The target is a protein kinase domain-containing protein from Streptomycetaceae, possibly a single domain of it: MGESAAYEVWHGDFLVGELWDLSVDQPWFLCRFVPGVGWSELSPLFAAQEEARRQHFPEQLIGAIAAVRDLDVELRPVAGGEPIRPWMIYLTEGRASFRY

The starting design is a 91-residue minibinder: SLEKELERRIQITPEYKKNVKASTKLPDAFMLLVLAKEAAKSGSKANIAELRKARKDWKKAKKKFIKAEAKFMPKYNEIIFEFNLEFPGNQ

The predicted pose of the binder on its target:
Amino acid sequence: MGESAAYEVWHGDFLVGELWDLSVDQPWFLCRFVPGVGWSELSPLFAAQEEARRQHFPEQLIGAIAAVRDLDVELRPVAGGEPIRPWMIYLTEGRASFRY
Amino acid sequence: SLEKELERRIQITPEYKKNVKASTKLPDAFMLLVLAKEAAKSGSKANIAELRKARKDWKKAKKKFIKAEAKFMPKYNEIIFEFNLEFPGNQ
């Protein structure tokens, strides 16, 4: 039986990327991120969110969090089942984390 | 493995557990602030009051995170130092 991703990350009809090697550090799911065809267009938004996180969420960077939330990305389980809309999702080079 | 044992020693500490809790609550409070700012655009007195509360909650969460990190980092460094004394060939 071959290995497959745990989830696909979708923004509308565009595949943002795949989530692999899922582990849990409650309340977070930690993953390896493999960019899809939709990643390059959205990566600046996720980078801005990452910077807000690095700075420990200063109020002047609140728009960076809002921008990613407004994408309303959907996690589609590869093995089947109901899609997830994460409460928060961080995507960066090679790594991802999310929670509901 | 030695990596798993080190992780276990860190993860059982109260300092680690408080740090994880605080580092989770801060982004939650910030997201609630996002939502409260959007709602307050209506100009409603109730929504403006909720925005004030959300900002207060975010400030509290940030203070708690700073405090938790300040307690955790010395404990983390202590555990690393002691572990390396016990297993010097691990480096």

The site includes a target helix bearing Ile62, Ile65, Ala66 and Arg69, a loop bearing His56, Phe57, Pro58 and Glu59, and strands bearing Trp87, Met88 and Arg99. The binder meets it with its second and third helices. Each round makes swaps in the parent, meaning the best binder so far. All structures and outcomes here are computed, not measured, and real binding may differ.

Q: What is the expected binding outcome of L35I with K62R?

A: Probably much improved binding, and this variant becomes the parent. On the binder's second helix, Ile35 keeps leucine's contact with target Arg69 and also reaches Trp87. On its third, Lys62 hydrogen bonds to the backbone of target His56, while Arg62 bonds to that of Gln55 too. Arginine's broad tip suits neighboring carbonyls, though either swap could account for the gain.

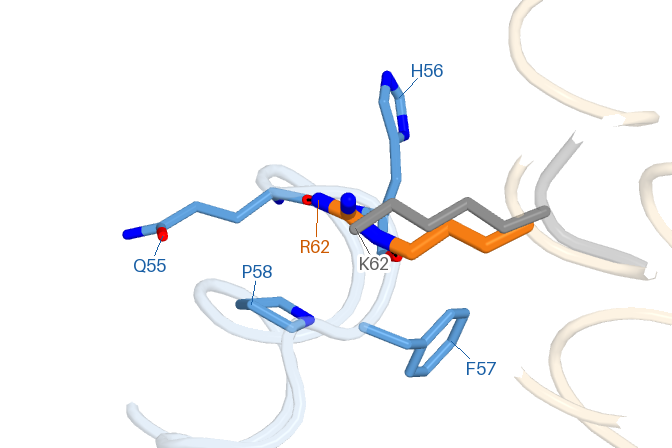
K62R beside target Gln55 and His56, with the old side chain gray, the new one orange and target residues blue. Only one of the repeated predictions is pictured each time, with dashes for its possible hydrogen bonds; some don't hold up in repeat predictions, and the text doesn't count them.

Q: Should we consider A46E with I66L a downgrade from the parent?

A: No, it is predicted to be a lateral move, and the parent stays. On the binder's third helix, position 46 makes no lasting contact either way. Leu66 rests against target His56, which isoleucine only grazes, but binder Arg62 stops packing there, so one contact may simply replace another.

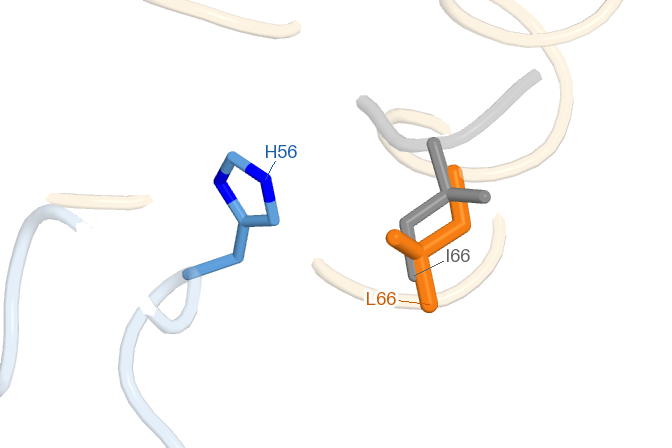
I66L beside target His56.

Q: Do T24Y and V34Y disrupt the binder's association with the target?

A: No, modelled association is about the same, and neither is kept. Binder Tyr24 retains threonine's contact with target Pro27, adds Trp28 and hydrogen bonds to Asp25. Binder Tyr34 trades target Ile65 for Arg69. Meanwhile binder Lys37 and Arg55 lose some packing, perhaps offsetting what the rings add.

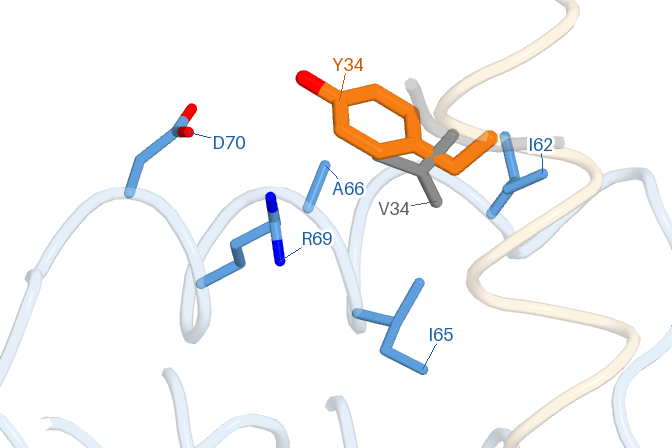
V34Y among target Ile62, Ile65, Ala66 and Arg69.

Q: Will D28I with I35W let the binder engage the target more strongly?

A: No, about as strongly, by prediction, so the parent stands. Binder Asp28 hydrogen bonds to target Trp87 and forms a salt bridge with Arg99; isoleucine merely lies against Trp87. Binder Trp35 touches target Arg69 but loses Trp87. A new salt bridge from binder Glu38 to target Arg69 may compensate.

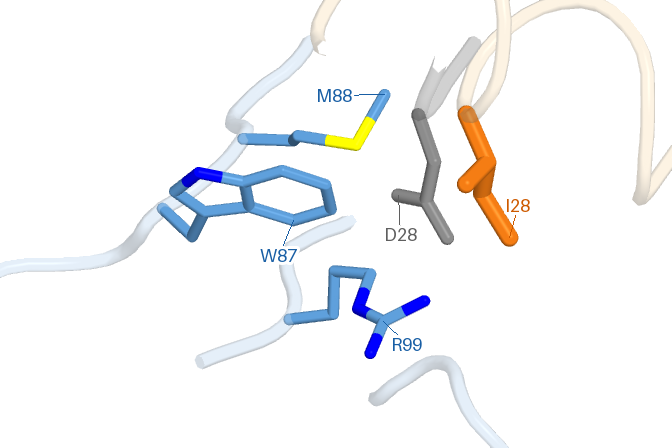
D28I near target Trp87, Met88 and Arg99.

Q: What should we expect from K37H with W58F?

A: Probably diminished binding, so both are dropped. Binder His37 still touches target Ile62 but lacks lysine's salt bridge to Glu59. Binder Trp58 lies against target Pro58 and Glu59 and hydrogen bonds to the Phe57 backbone; phenylalanine, with no ring NH to donate, only packs against Phe57. Either lost polar link could matter.

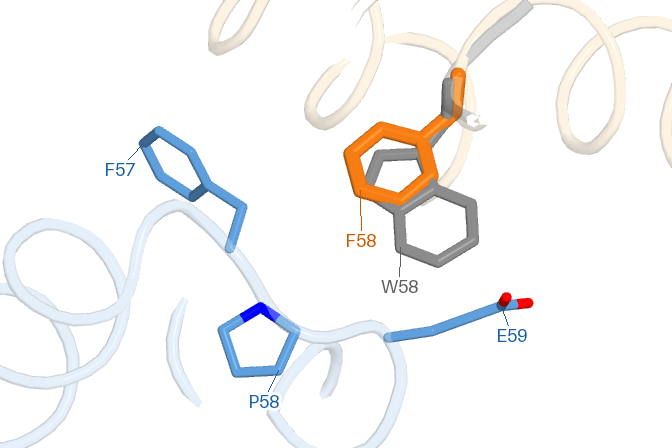
W58F beside target Phe57, Pro58 and Glu59.

Q: Is P27Q with F65G a downgrade?

A: No, it is a predicted upgrade, and becomes the parent. On the second helix, binder Gln27 keeps proline's contacts with target Phe57 and Met88, extends to Trp28 and Tyr90, and hydrogen bonds to Tyr90. On the third, binder Gly65 gives up most of phenylalanine's contact with target His56. Binder Tyr16, Thr24 and Glu38 also gain interactions with target Asp25, Trp28 and Arg69, respectively. The wider footprint plausibly helps, but we cannot separate the two swaps.

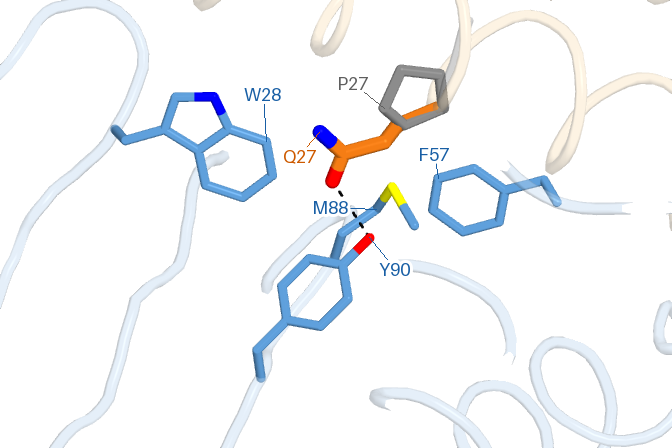
P27Q among target Trp28, Phe57, Met88 and Tyr90.

Q: Do V20E and R62Y disrupt association?

A: Yes, modelled association weakens, and we keep the parent. Binder Val20 only brushes the target, but glutamate there puts a negative charge near target Asp25. Binder Tyr62 touches target His56 without arginine's backbone hydrogen bonds or its contact with Pro58. Repulsion and lost bonds may both contribute.

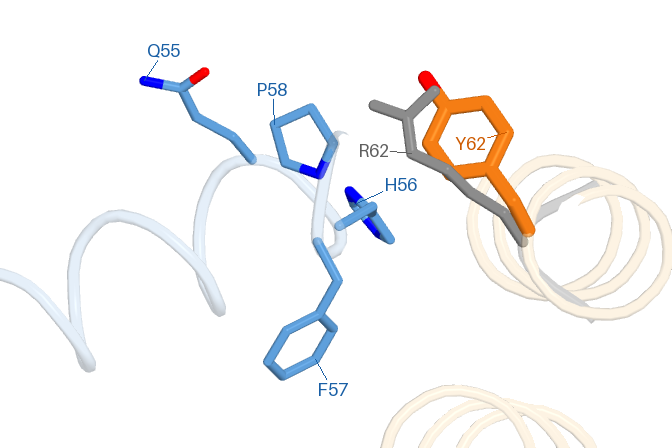
R62Y beside target Gln55, His56 and Pro58.

Q: Will Y16F with G65S make the binder engage more strongly?

A: No, it is expected to engage about as strongly, and neither is kept. Without its hydroxyl, binder residue 16 loses its hydrogen bond and packing with target Asp25, apparently at little cost. Binder Ser65, like glycine, only skims target His56.

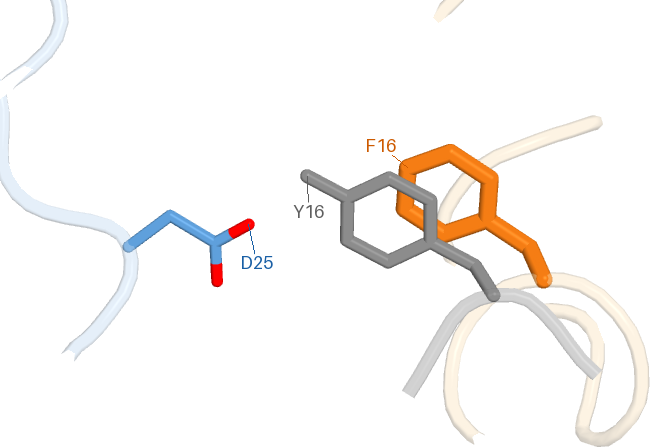
Y16F near target Asp25.

Q: What is the expected outcome of E7N with D28K?

A: Probably unchanged binding, so the parent stays. Binder position 7, on the first helix, has no regular partner before or after. Binder Lys28 rests on target Trp87 but gives up aspartate's hydrogen bond and its salt bridge with Arg99. That even a charge reversal passes suggests this bridge is dispensable.

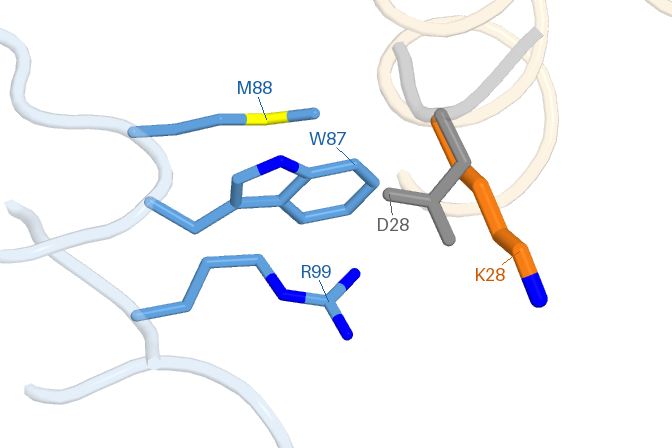
D28K near target Trp87 and Arg99.

Q: Should L33R with V34M count as a downgrade?

A: Yes, a predicted downgrade, and it is set aside. Binder Arg33 gains a salt bridge to target Glu59 but loses leucine's contact with Ile62, and binder Lys37 loses its own bridge to that glutamate. Binder Met34 shifts from target Ile65 to Arg69. Tyrosine made that shift without evident harm, which casts suspicion on L33R without isolating it.

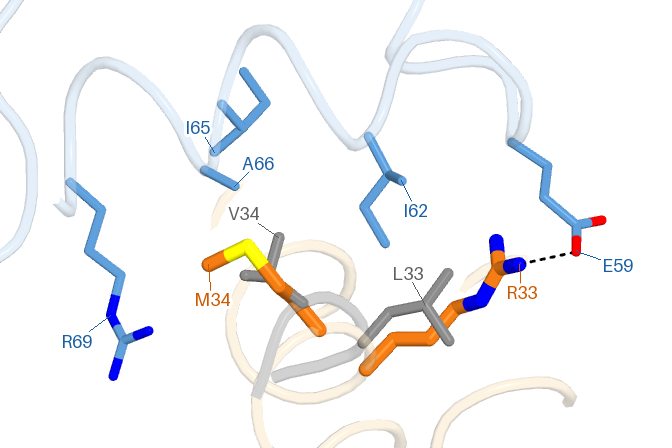
V34M and L33R against target Glu59, Ile62, Ile65 and Arg69.

Q: Does L26F with Q27L disrupt association?

A: Yes, severely in the prediction, so neither is kept. Binder Phe26 touches target His56 and Phe57, as leucine does, and binder Leu27 keeps glutamine's neighbors but not its bond to target Tyr90. Nearby, binder Phe30 loses target Pro58, Glu59 and Leu61. The bulkier residue 26 may be pushing the helix off this loop.

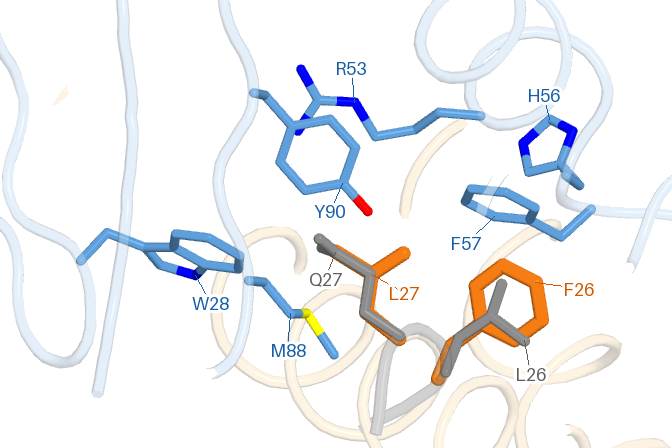
Q27L and L26F among target Trp28, His56, Phe57 and Tyr90.

Q: Will Q27V with E69N strengthen engagement?

A: No, predicted strength is similar, and the parent remains. Binder Val27 no longer reaches target Tyr90 but keeps Trp28, Phe57 and Met88. On the third helix, binder Asn69 packs against target His56 where glutamate makes a hydrogen bond. Losing the Tyr90 bond alone thus seems unlikely to explain the previous round.

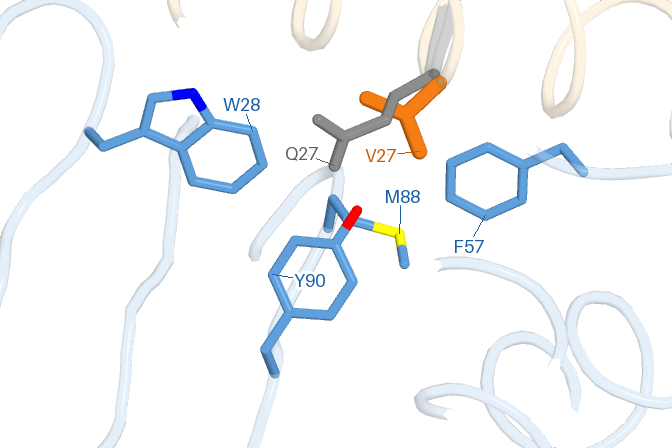
Q27V near target Trp28, Phe57, Met88 and Tyr90.

Q: What binding do we expect from Y16F with E69D?

A: Probably much the same, and the parent is retained. Binder Phe16 again lets go of target Asp25, and the shorter binder Asp69 touches target His56 without glutamate's hydrogen bond. Both bonds appear optional.

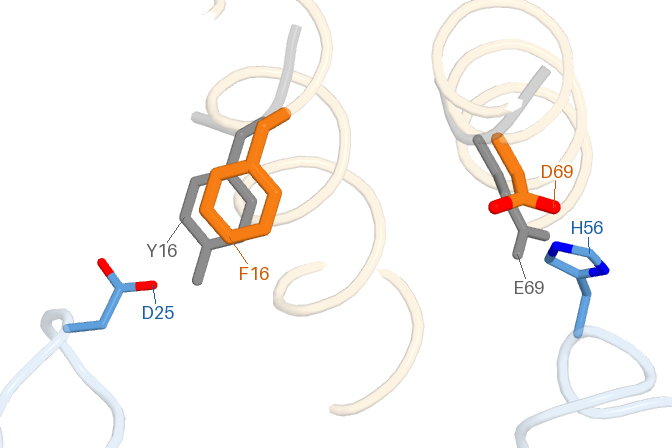
E69D and Y16F with target His56 and Asp25.

Q: Is the Q27M and E38M variant a step down?

A: No, a step sideways by prediction, and it is not carried forward. Binder Met27 covers the same residues as glutamine, without bonding to target Tyr90. Binder Met38 loses glutamate's salt bridge with target Arg69 but also removes a negative charge near Asp70, so those effects may cancel.

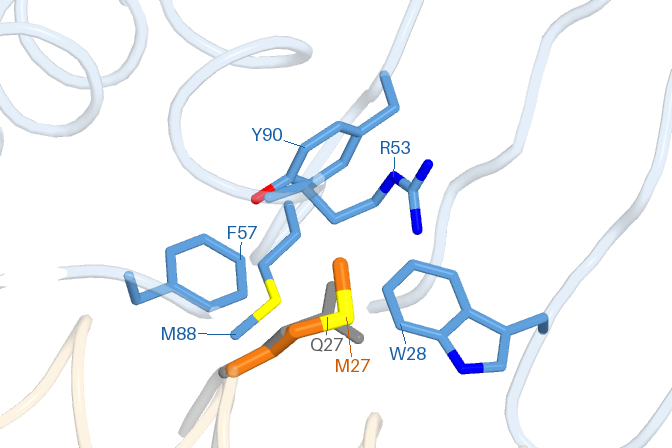
Q27M among target Trp28, Phe57, Met88 and Tyr90.

Q: Do R9S and R52K disturb association?

A: No, computed association is essentially unaffected, and the parent stays. Binder positions 9 and 52, on the first and third helices, make no persistent target contact before or after, which fits the result.

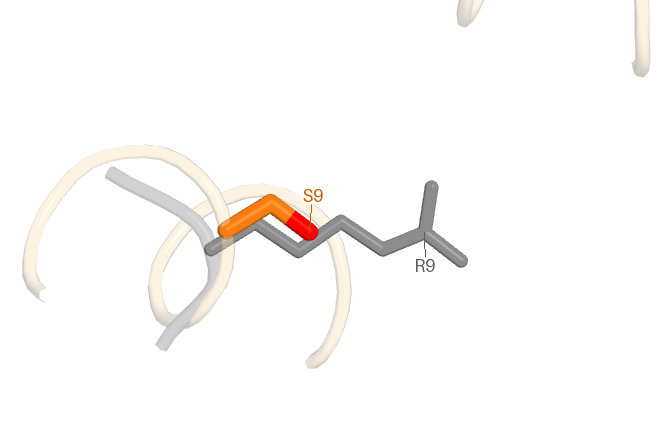
R9S, with no target residue close enough to draw.

Q: Will L26F with D28P let the binder engage more strongly?

A: No, far less strongly by prediction, and both are discarded. In the parent, binder Leu26 touches target His56 and Phe57, and binder Asp28 bonds to target Trp87 and Arg99. The variant cannot be placed reliably, so we have no new contacts to read. Proline may distort the second helix, and L26F now appears in two large losses, though never alone.

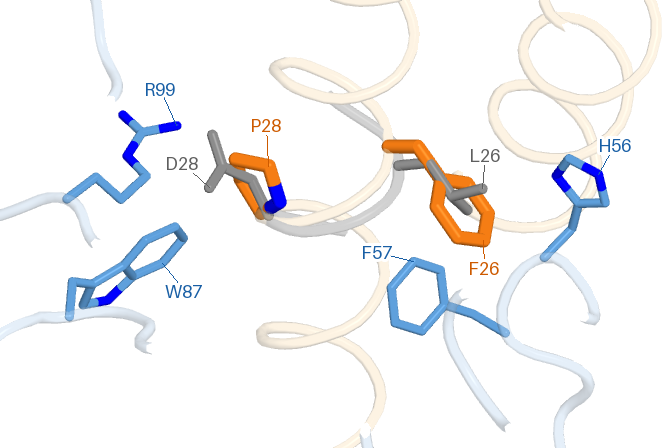
L26F and D28P with target His56, Phe57, Trp87 and Arg99.

Q: What is the likely outcome of Q11R with E69Y?

A: Probably unchanged binding, leaving the parent in place. On the first helix, binder Gln11 grazes target Leu30, and arginine adds only glancing contact with Ser23 and Asp25. Binder Tyr69 replaces a hydrogen bond to target His56 with packing, another sign of a permissive position.

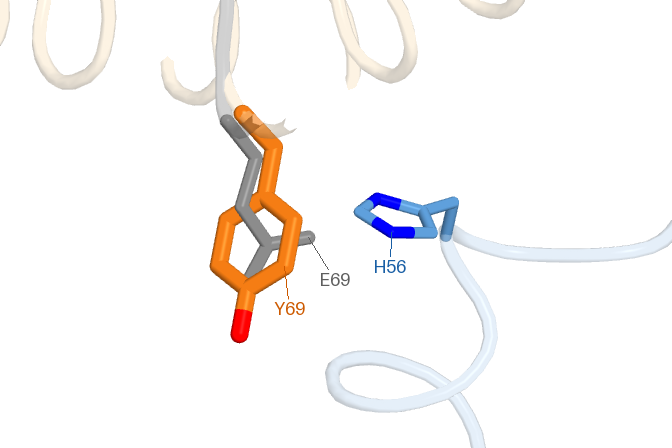
E69Y beside target His56.

Q: Would R55F with E69D be a downgrade?

A: No, the prediction is about level, and the parent holds. Binder Phe55 keeps arginine's packing against target Glu59 but not its salt bridge, and binder Phe30, Leu33 and Lys37 lose interactions with that glutamate too. Binder Asp69 this time keeps the hydrogen bond to target His56, and binder Ile35 regains target Arg69. The contacts do not clearly explain why the losses cost so little.

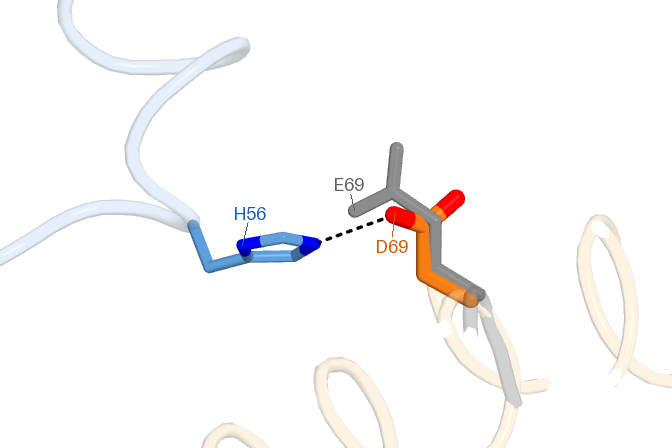
E69D beside target His56.

Q: Do M31D and R62M disrupt association?

A: Yes, predicted association is greatly weakened, and neither is kept. No trustworthy bound arrangement emerges, so we reason from the parent. There, binder Met31 nestles among target Ile65, Arg69, Trp87 and Met88, a largely nonpolar spot where aspartate would probably be costly to bury. Methionine at binder position 62 cannot make arginine's hydrogen bonds to the target backbone. Either could be responsible.

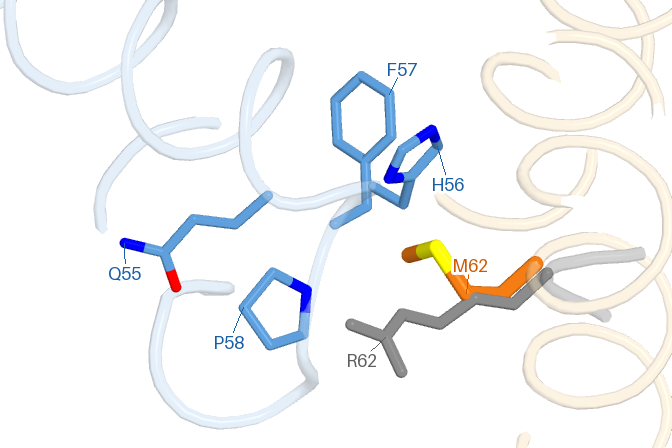
R62M near target Gln55, His56 and Pro58, with the variant laid onto the parent's pose.

The best design overall comes from the sixth round, carries P27Q, L35I, K62R and F65G, and is predicted to bind far better than the start: SLEKELERRIQITPEYKKNVKASTKLQDAFMLLVIAKEAAKSGSKANIAELRKARKDWKKARKKGIKAEAKFMPKYNEIIFEFNLEFPGNQ

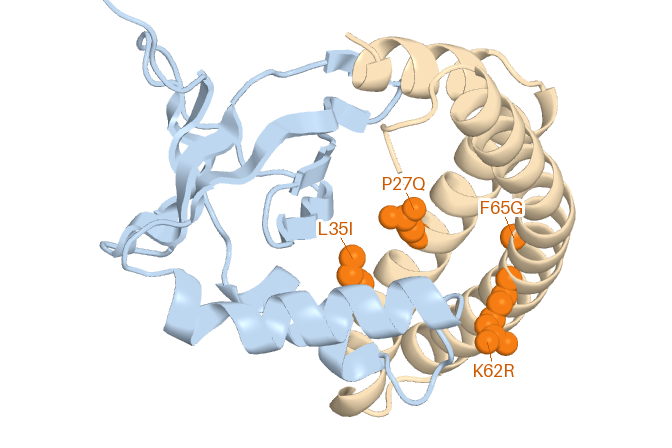
The final complex, with the target pale blue, the binder pale orange and side chains that differ from the start as orange spheres.

So what does this target want? The predictions favor a nonpolar face on the binder's second helix: Leu26, Phe30, Met31, Leu33, Val34 and Ile35, covering target Phe57, Ile62, Ile65, Trp87 and Met88. They also favor hydrogen bond donors, binder Trp58 and Arg62, facing the target backbone from Gln55 to Phe57. At binder position 27, glutamine, valine and methionine all reach target Trp28 and fare similarly. Binder positions 16, 38, 55 and 69 appear tolerant, and 28 accepts isoleucine or lysine.

Because the swaps come in pairs, each warning is an inference. On the binder, the predictions lean against phenylalanine at 26, proline at 28, charge at 31 or 33, an acid at 20 beside target Asp25, and side chains at 58 or 62 that give up the bonds to the target's backbone.